Researcher: How does a binder grip a site that mixes oily aromatic side chains with charged groups and exposed backbone? The target is an insect peptidylprolyl isomerase: MVKKTLQGGVAIEDLKIGNGPVAKPGRMVSVYYIGRLKQNNKSFDSTQQGPGFKFRLGSNEVIKGWDLGVAGMKVGGKRKIVCPPHMAYGSKGSPPVIPPNSTLVFEVELKGVN

The starting binder is a nanobody, numbered sequentially rather than by an antibody scheme: QVQLQESGGGLVQAGGSLRLSCAASGRTSSLSAMGWFRQAPGKEREFVAAVLRVDGTTYYADSVKGRFTISRDNAKNTVFLQMNSLKPEDTAVYYCAGIHLLVVPTPGNPRSYWGKGTQVTVSS

The two are predicted to dock like this:
């Protein structure tokens, strides 16, 4: 319900608050997610089963909007994260899938923190 | 870590057809898309075709639209490129590629994975 704007214009909205450990920078996290282009709502990527997509939070292993937007989630939580272009793929995009200057919308579920 | 292995290249006369295959192994569930690029002698590598994992959406370079078809066999993590109406200009090394769209590439953690390539030669 609560919508918040983070540094760089990354917007978050918690869809469900988790009861488990908190995702802190430096920790390995595991997520389920689906990503869409804001301009046409087209899905471009997802991981929604198995062990999840794993990365070290806050370590520039993923797009900047994720390092900011996943931080503070609790395991079991689900969050909408809106990444403006400079917090994602910028003016270059990742053609043909992600056009230049794309805003991305993610729904992310935190599955684990180590 | 993802390993990609191409097959199906060869020599064919203009107007003919070839079907390329690419088998993916390893952590293939984390790939956002798979596809094909090609590199002709003296030219930069160029995009040919791609297919998204999420819903099967396909993309094609203008130079191959209507002649090439990309498809995916989800059960075998295999991507195919059916190449019809081949022209001498299609002669190139064809590379299978896979991409993790969310990953920022670093040494040891690439965004893209590449096969070794397979030669396609179209004679007049």
């Amino acid at each position: 319900m609560v919508k918040k704007t983070l540094q760089g214009g990354v917007a978050i909205e918690d869809l469900k608050i988790g009861n488990g450990p908190v995702a802190k920078p430096g920790r390995m996290v595991s997520v389920y997610y689906i990503g869409r282009l804001k301009q046409n709502n087209k899905s471009f990527d997802s991981t929604q089963q198995g062990p999840g997509f794993k990365f070290r939070l806050g370590s520039n292993e993923v797009i900047k909007g994720w390092d900011l937007g996943v931080a503070g989630m609790k395991v079991g939580g689900k969050r909408k994260i809106v990444c403006p272009p400079h917090m994602a793929y910028g003016s270059k995009g990742s053609p043909p899938v992600i056009p230049p200057n794309s805003t991305l919308v993610f729904e992310v579920e935190l599955k684990g923190v180590n | 870590q993802v390993q990609l292995q191409e097959s199906g290249g060869g020599l064919v006369q203009a107007g003919g057809s070839l079907r390329l295959s690419c088998a993916a192994s390893g952590r293939t569930s984390s790939l956002s898309a798979m596809g094909w690029f090609r590199q002709a002698p003296g030219k930069e590598r160029e995009f040919v075709a791609a297919v998204l994992r999420v819903d099967g959406t396909t993309y094609y370079a203008d130079s191959v639209k209507g002649r090439f078809t990309i498809s995916r066999d989800n059960a075998k993590n295999t991507v195919f490129l059916q190449m019809n109406s081949l022209k001498p200009e299609d002669t190139a090394v064809y590379y299978c590629a896979g991409i993790h769209l969310l990953v920022v590439p670093t040494p040891g953690n690439p965004r893209s994975y590449w096969g070794k390539g397979t030669q396609v030669t179209v004679s007049s």

Modeller: It has to cover the oily surfaces without stranding the polar groups. Nothing here is measured in a lab: every structure and effect comes from computational prediction.

Researcher: The first step is V103I, in the binder's CDR3 loop, where valine rests against target F53. Does the modelled complex tighten or loosen?

Modeller: Neither. Isoleucine only grazes target F53 and E61, so its extra carbon seems to add nothing useful. We keep valine.

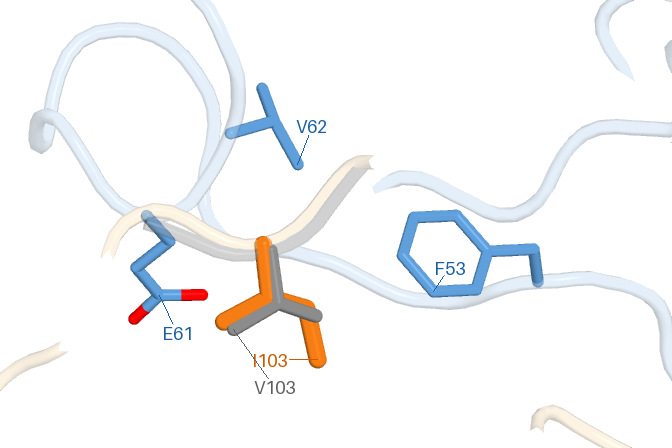
V103I near target F53, E61 and V62, with the old side chain gray, the new one orange and the target blue. Only one of the repeated predictions is pictured each time, with dashes for its possible hydrogen bonds; the text follows the consensus of the predictions, so the two can differ.

Researcher: Next come L52F and Y59H in CDR2, with L101V in CDR3. All three original residues touch target V97; Y59 also meets target P96, and L101's backbone hydrogen-bonds to target Y89. Is predicted binding retained, exceeded or reduced?

Modeller: Greatly reduced, so the starting design stays. No reliable bound arrangement emerges, and no single mutation can be blamed.

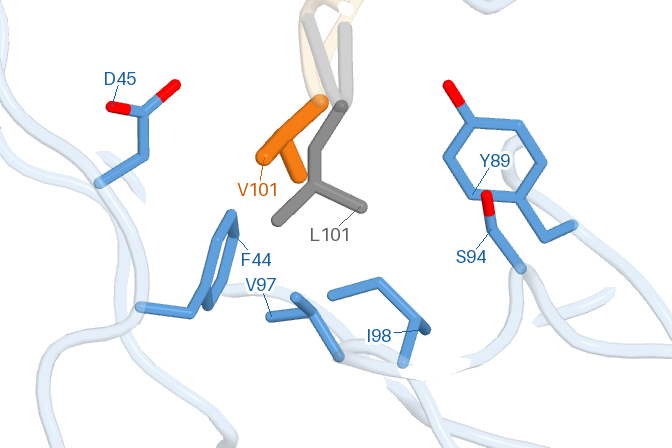
L101V near target Y89, V97 and I98.

Researcher: Does P105D, at a CDR3 position with no lasting target contact, make the binder stickier?

Modeller: Yes, it is predicted to be stickier, and becomes the best design so far. Aspartate makes no lasting contact either, but binder R111 gains a hydrogen bond to target S94. Replacing the rigid proline may let the loop settle differently.

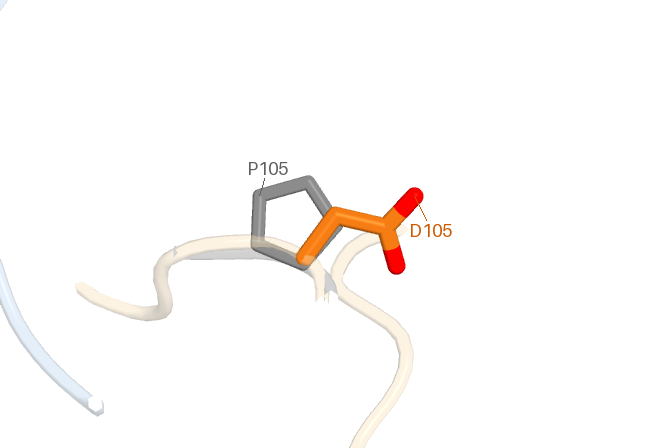
P105D, with no target residue close enough to draw.

Researcher: What about L52F and Y59H with R111N? The first two sit at the target's P96–V97 patch, while R111 contacts target Y89 and S94.

Modeller: The modelled complex loosens sharply, with no dependable placement, and we drop all three. The recurring L52F and Y59H pair is suspect, though neither is tested alone.

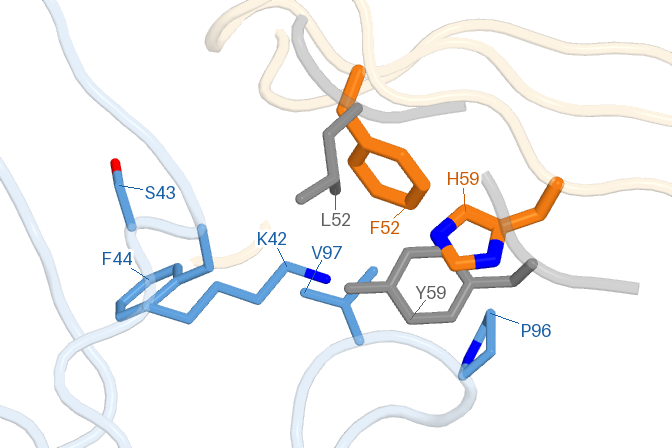
L52F and Y59H near target F44, P96 and V97.

Researcher: L101 now nestles against target F44, V97 and I98. Does L101I retain, exceed or fall short of the best design so far?

Modeller: It retains the predicted binding. Isoleucine keeps those neighbours and the backbone bond, although binder R111 leaves target Y89. Either oily shape apparently fits, and leucine stays.

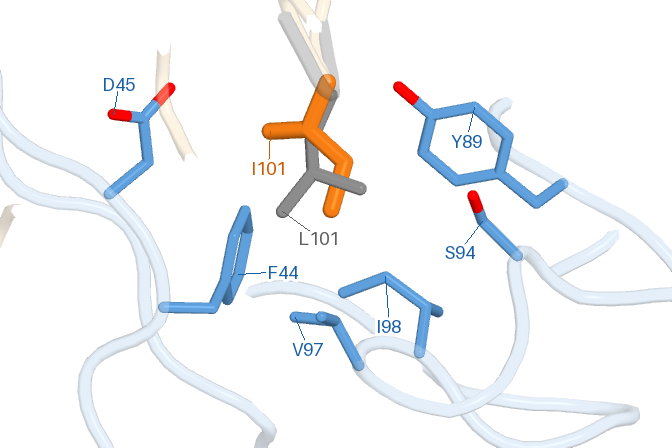
L101I near target F44, V97 and I98.

Researcher: Take L52M, V104M and R111P together. L52 touches target V97, and R111 meets target Y89 and S94. V104 lies along target N60, E61 and V62, pairing backbones with E61. Is this stickier?

Modeller: No, far less sticky in the prediction, so it is discarded. Without a trustworthy bound structure, the cause stays open.

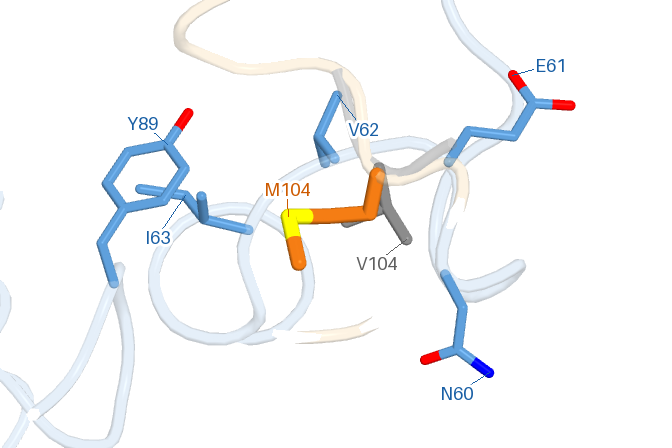
V104M near target N60, E61 and V62.

Researcher: P110, in CDR3, has no persistent target contact. Does P110A tighten or loosen the modelled complex?

Modeller: It tightens it, and we carry it forward. Alanine settles against target Y89, and binder N109 gains a hydrogen bond to target K92. Some contacts go, including binder L102's backbone bond to target Y89, so the benefit probably reflects a repositioned loop.

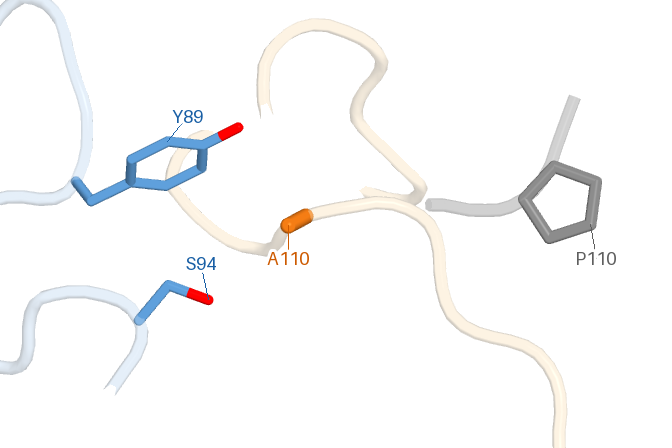
P110A near target Y89 and S94, with the old binder laid onto the new pose.

Researcher: V104 now touches target V62 and I63, still pairing with the E61 backbone. How does V104I compare?

Modeller: Predicted binding is retained, and valine stays. Isoleucine preserves those contacts and reaches target N60, suggesting spare room but little to gain from filling it.

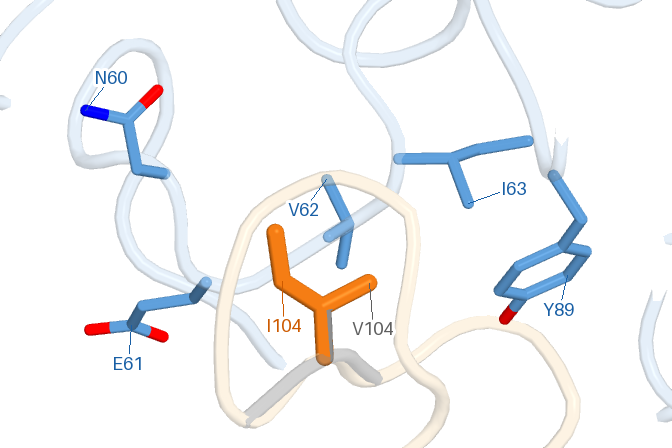
V104I near target N60, E61, V62 and I63.

Researcher: Do R53L, D55R and Y59M make it stickier? In CDR2, R53 forms a salt bridge with target D45 and bonds to the target's S46 backbone. D55 pairs with target K42, and Y59 covers target P96 and V97.

Modeller: No, it is predicted to be much less sticky, and is set aside. Methionine keeps tyrosine's partners, but L53 loses touch, R55 turns to target S43, and binder T57 leaves target K42. Losing the complementary charges plausibly contributes.

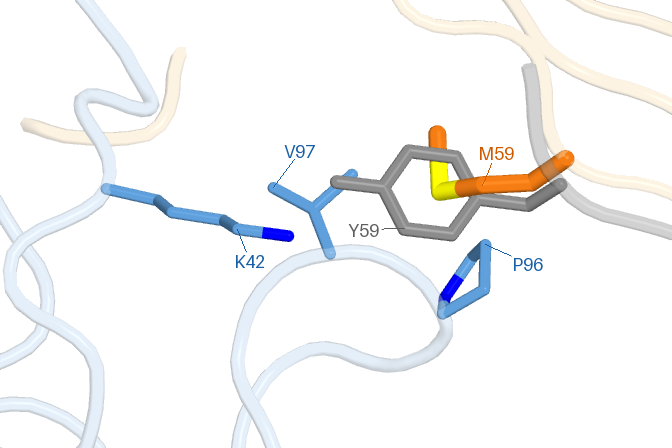
Y59M near target K42, P96 and V97.

Researcher: S32, in CDR1, hydrogen-bonds to target D45. Does S32L tighten or loosen things?

Modeller: It loosens the modelled complex greatly, so serine stays. Leucine still touches target D45 but cannot bond to it, likely leaving a charge against an oily surface. Binder H100 also loses target F53.

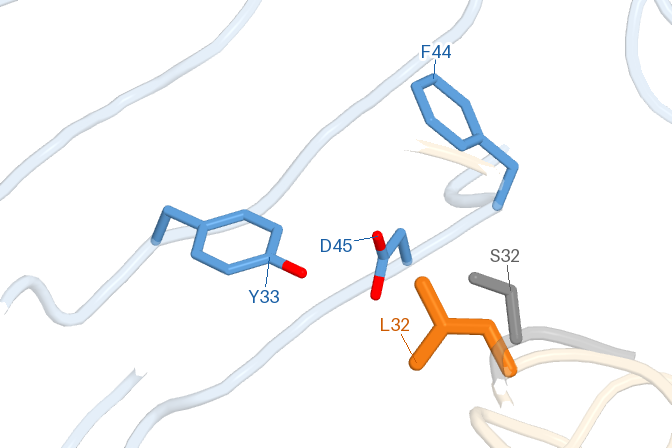
S32L near target Y33, F44 and D45.

Researcher: Consider L52I, V54R and T57A. L52 meets target V97, V54 lies against target F44 and D45, and T57 hydrogen-bonds to target K42. Where does predicted binding stand?

Modeller: Far short of the best design so far, which stays. Isoleucine keeps its contact, but arginine swings to target S46, alanine only brushes target K42, and binder D55 loses its salt bridge. Again the grip on that lysine may matter, though the mutations are not separated.

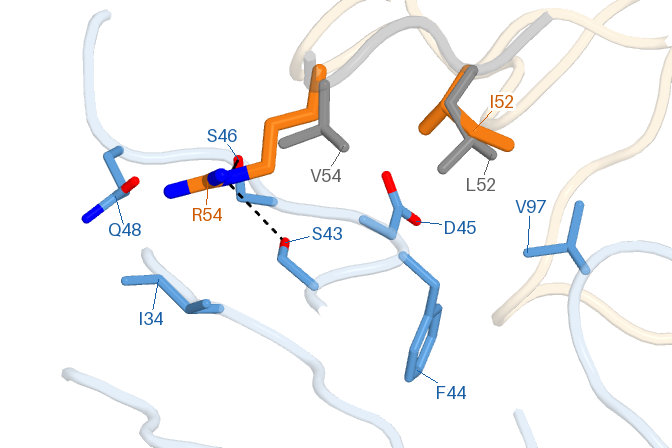
V54R and L52I near target F44, D45, S46 and V97.

Researcher: Is Y59V alone stickier, replacing the ring that spans target P96 and V97?

Modeller: No, far less sticky by prediction, so tyrosine remains. Valine reaches only target P96, and binder D55 and T57 both let go of target K42. The large ring may help position the rest of CDR2.

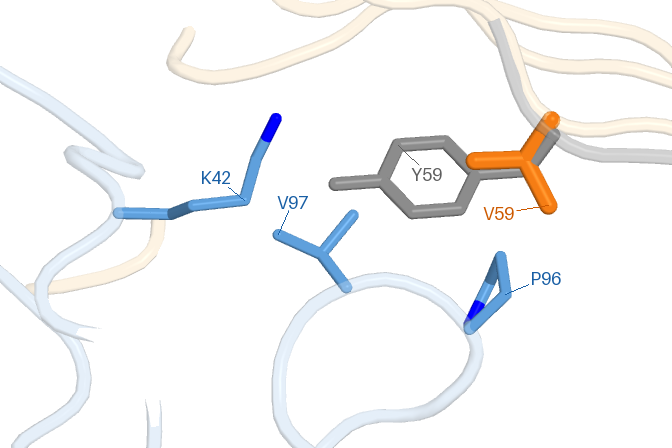
Y59V near target K42, P96 and V97.

Researcher: Does V54L, beside target F44 and D45, tighten or loosen the modelled complex?

Modeller: Neither, and valine stays. Leucine keeps both neighbours and adds target S43, while binder L52 reaches target F44. A somewhat larger oily residue seems tolerated, but more contacts need not mean a better design.

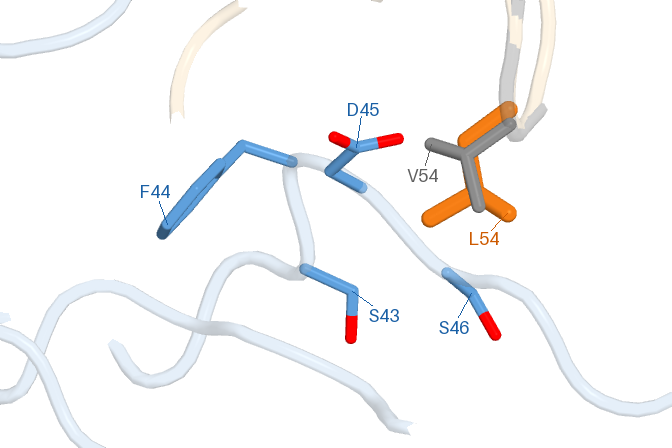
V54L near target S43, F44 and D45.

Researcher: Now S32D, L101H and V103L. S32 bonds to target D45, L101 sits among target F44, V97 and I98, and V103 touches target F53. Is predicted binding retained?

Modeller: It falls short, and we leave these behind. Histidine and leucine keep the old contacts, but aspartate puts a negative charge beside target D45. Repulsion is a reasonable guess, though it is not isolated.

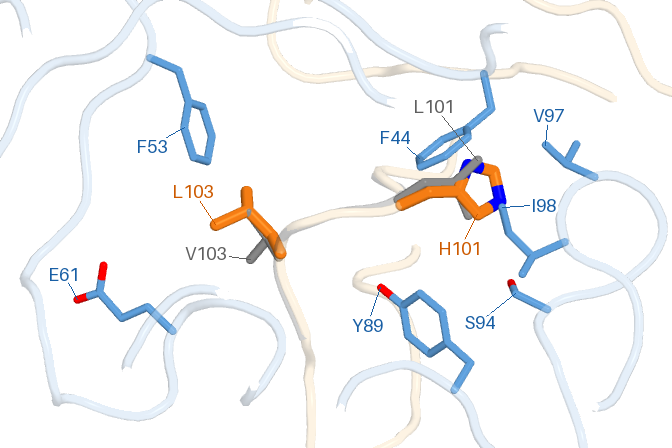
L101H and V103L near target F44, F53, V97 and I98.

Researcher: L102 occupies a pocket of target Y33, F53, I63, W66 and F106, and pairs backbones with I63. Does L102Y make it stickier?

Modeller: No, the prediction is much less sticky, and leucine stays. Tyrosine hydrogen-bonds to target Y33 and meets target D45, but loses target F106, while binder H100 leaves target F53. The ring may be too bulky to seat properly.

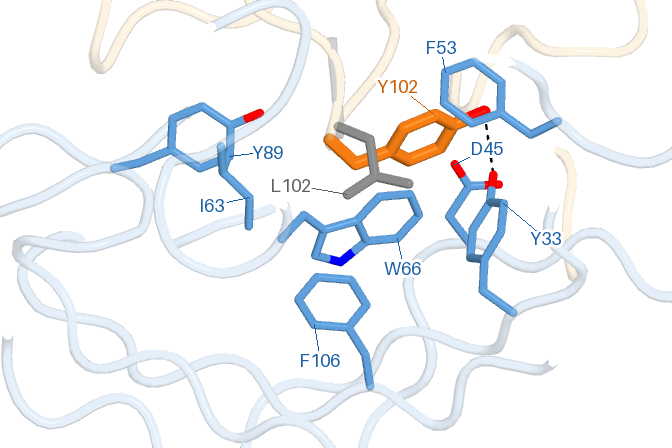
L102Y near target Y33, D45, W66 and F106.

Researcher: And L102F, in that same pocket: tighter or looser?

Modeller: The modelled complex is much looser, so this goes too. Phenylalanine likewise trades target F106 for D45, and binder H100 again loses target F53. That points to the ring's size or shape rather than tyrosine's hydroxyl.

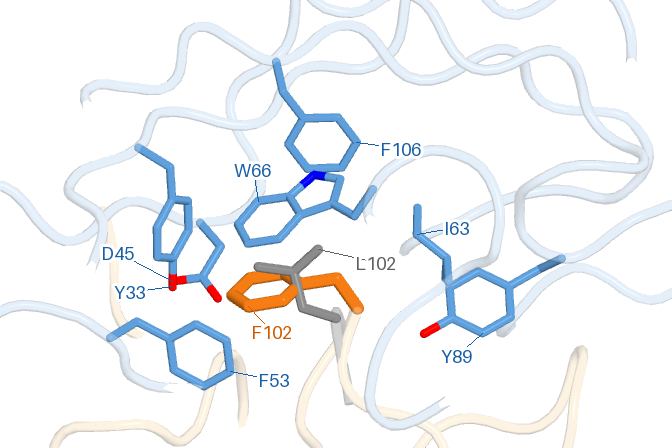
L102F near target Y33, D45, W66 and F106.

Researcher: G108, in CDR3, skims target A88, Y89 and K92. Does G108D retain, exceed or fall short of the best design so far?

Modeller: It falls short in predicted binding, so glycine stays. Aspartate finds no stable partner, and binder L101, L102 and V104 lose some oily contacts while others appear. The loop may need glycine's flexibility or small size.

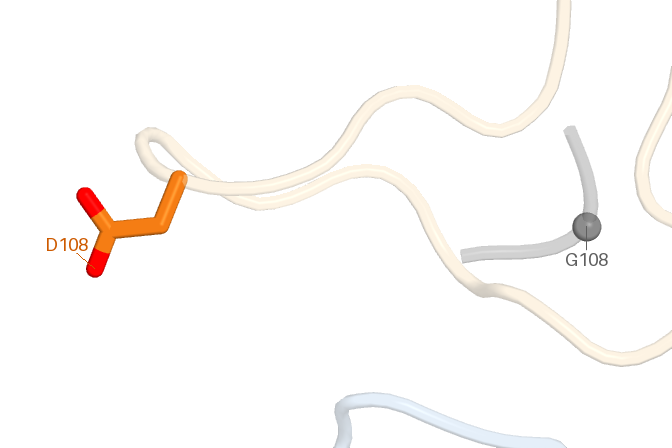
G108D, with the old binder laid onto the new pose and no target residue close enough to draw.

Researcher: Do L102V, V103T and P107S make it stickier? L102 fills the aromatic pocket, V103 touches target F53, and P107 grazes target K64.

Modeller: Yes, it is predicted to be stickier, and all three carry forward. Valine keeps the pocket's aromatic walls and the backbone bond, threonine keeps target F53, and serine brushes target K92. Binder H100 gains a hydrogen bond to target Y33, and binder V104 meets target Y89. The loop may seat better, but no single mutation earns the credit.

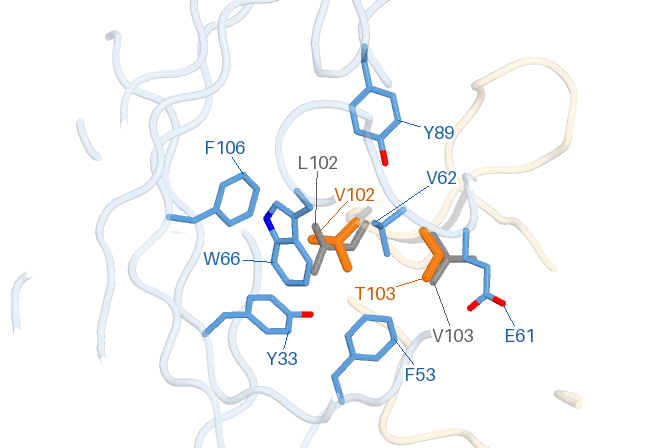
L102V and V103T near target Y33, F53, W66 and F106.

Researcher: What about L52F, Y59L and V102W? L52 and Y59 cover the target's P96–V97 patch, and V102 sits in the pocket. Tighter or looser?

Modeller: Far looser in the model, with no credible docking, so none is kept. Tryptophan crowding would fit the earlier ring results, but the CDR2 mutations could also be responsible.

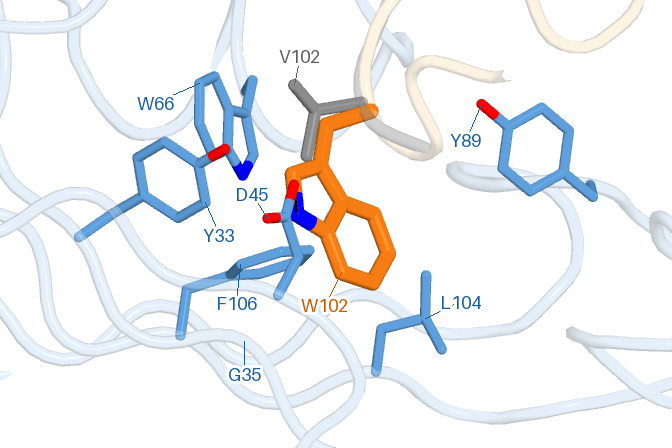
V102W near target Y33, W66, Y89 and F106.

Researcher: Which design is best overall, and what does this target want?

Modeller: The best carries L102V, V103T, P105D, P107S and P110A. It has a confidently modelled interface and is predicted to bind far better than the start: QVQLQESGGGLVQAGGSLRLSCAASGRTSSLSAMGWFRQAPGKEREFVAAVLRVDGTTYYADSVKGRFTISRDNAKNTVFLQMNSLKPEDTAVYYCAGIHLVTVDTSGNARSYWGKGTQVTVSS

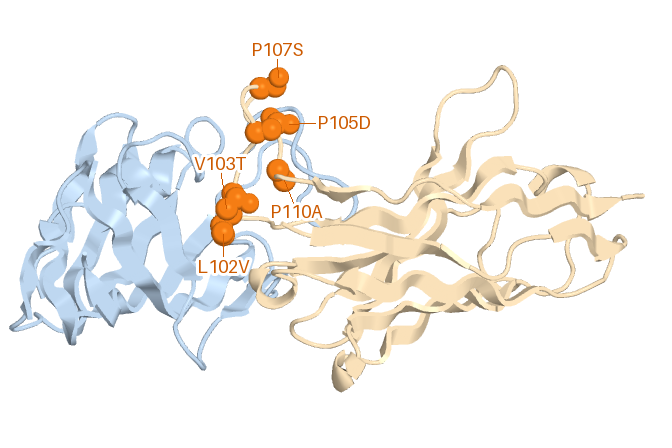
The final complex, with the target pale blue, the binder pale orange and side chains that differ from the start as orange spheres.

The predictions favor a compact aliphatic residue at binder position 102 in the aromatic pocket, flanked by oily residues at 101 and 104, with backbone bonds to target I63, Y89 and E61. Around that core, they favor binder H100 beside target Y33, glycine at 108, and aspartate and alanine replacing the prolines at 105 and 110.

Outside CDR3, they favor binder Y59 and L52 over the target's P96–V97 patch and a modest oily residue at 54. Polar target groups appear to want partners: binder S32 and R53 for D45, and binder D55 and T57 for K42. Avoid aromatic rings at 102, a small residue at 59, and oily or acidic side chains at 32.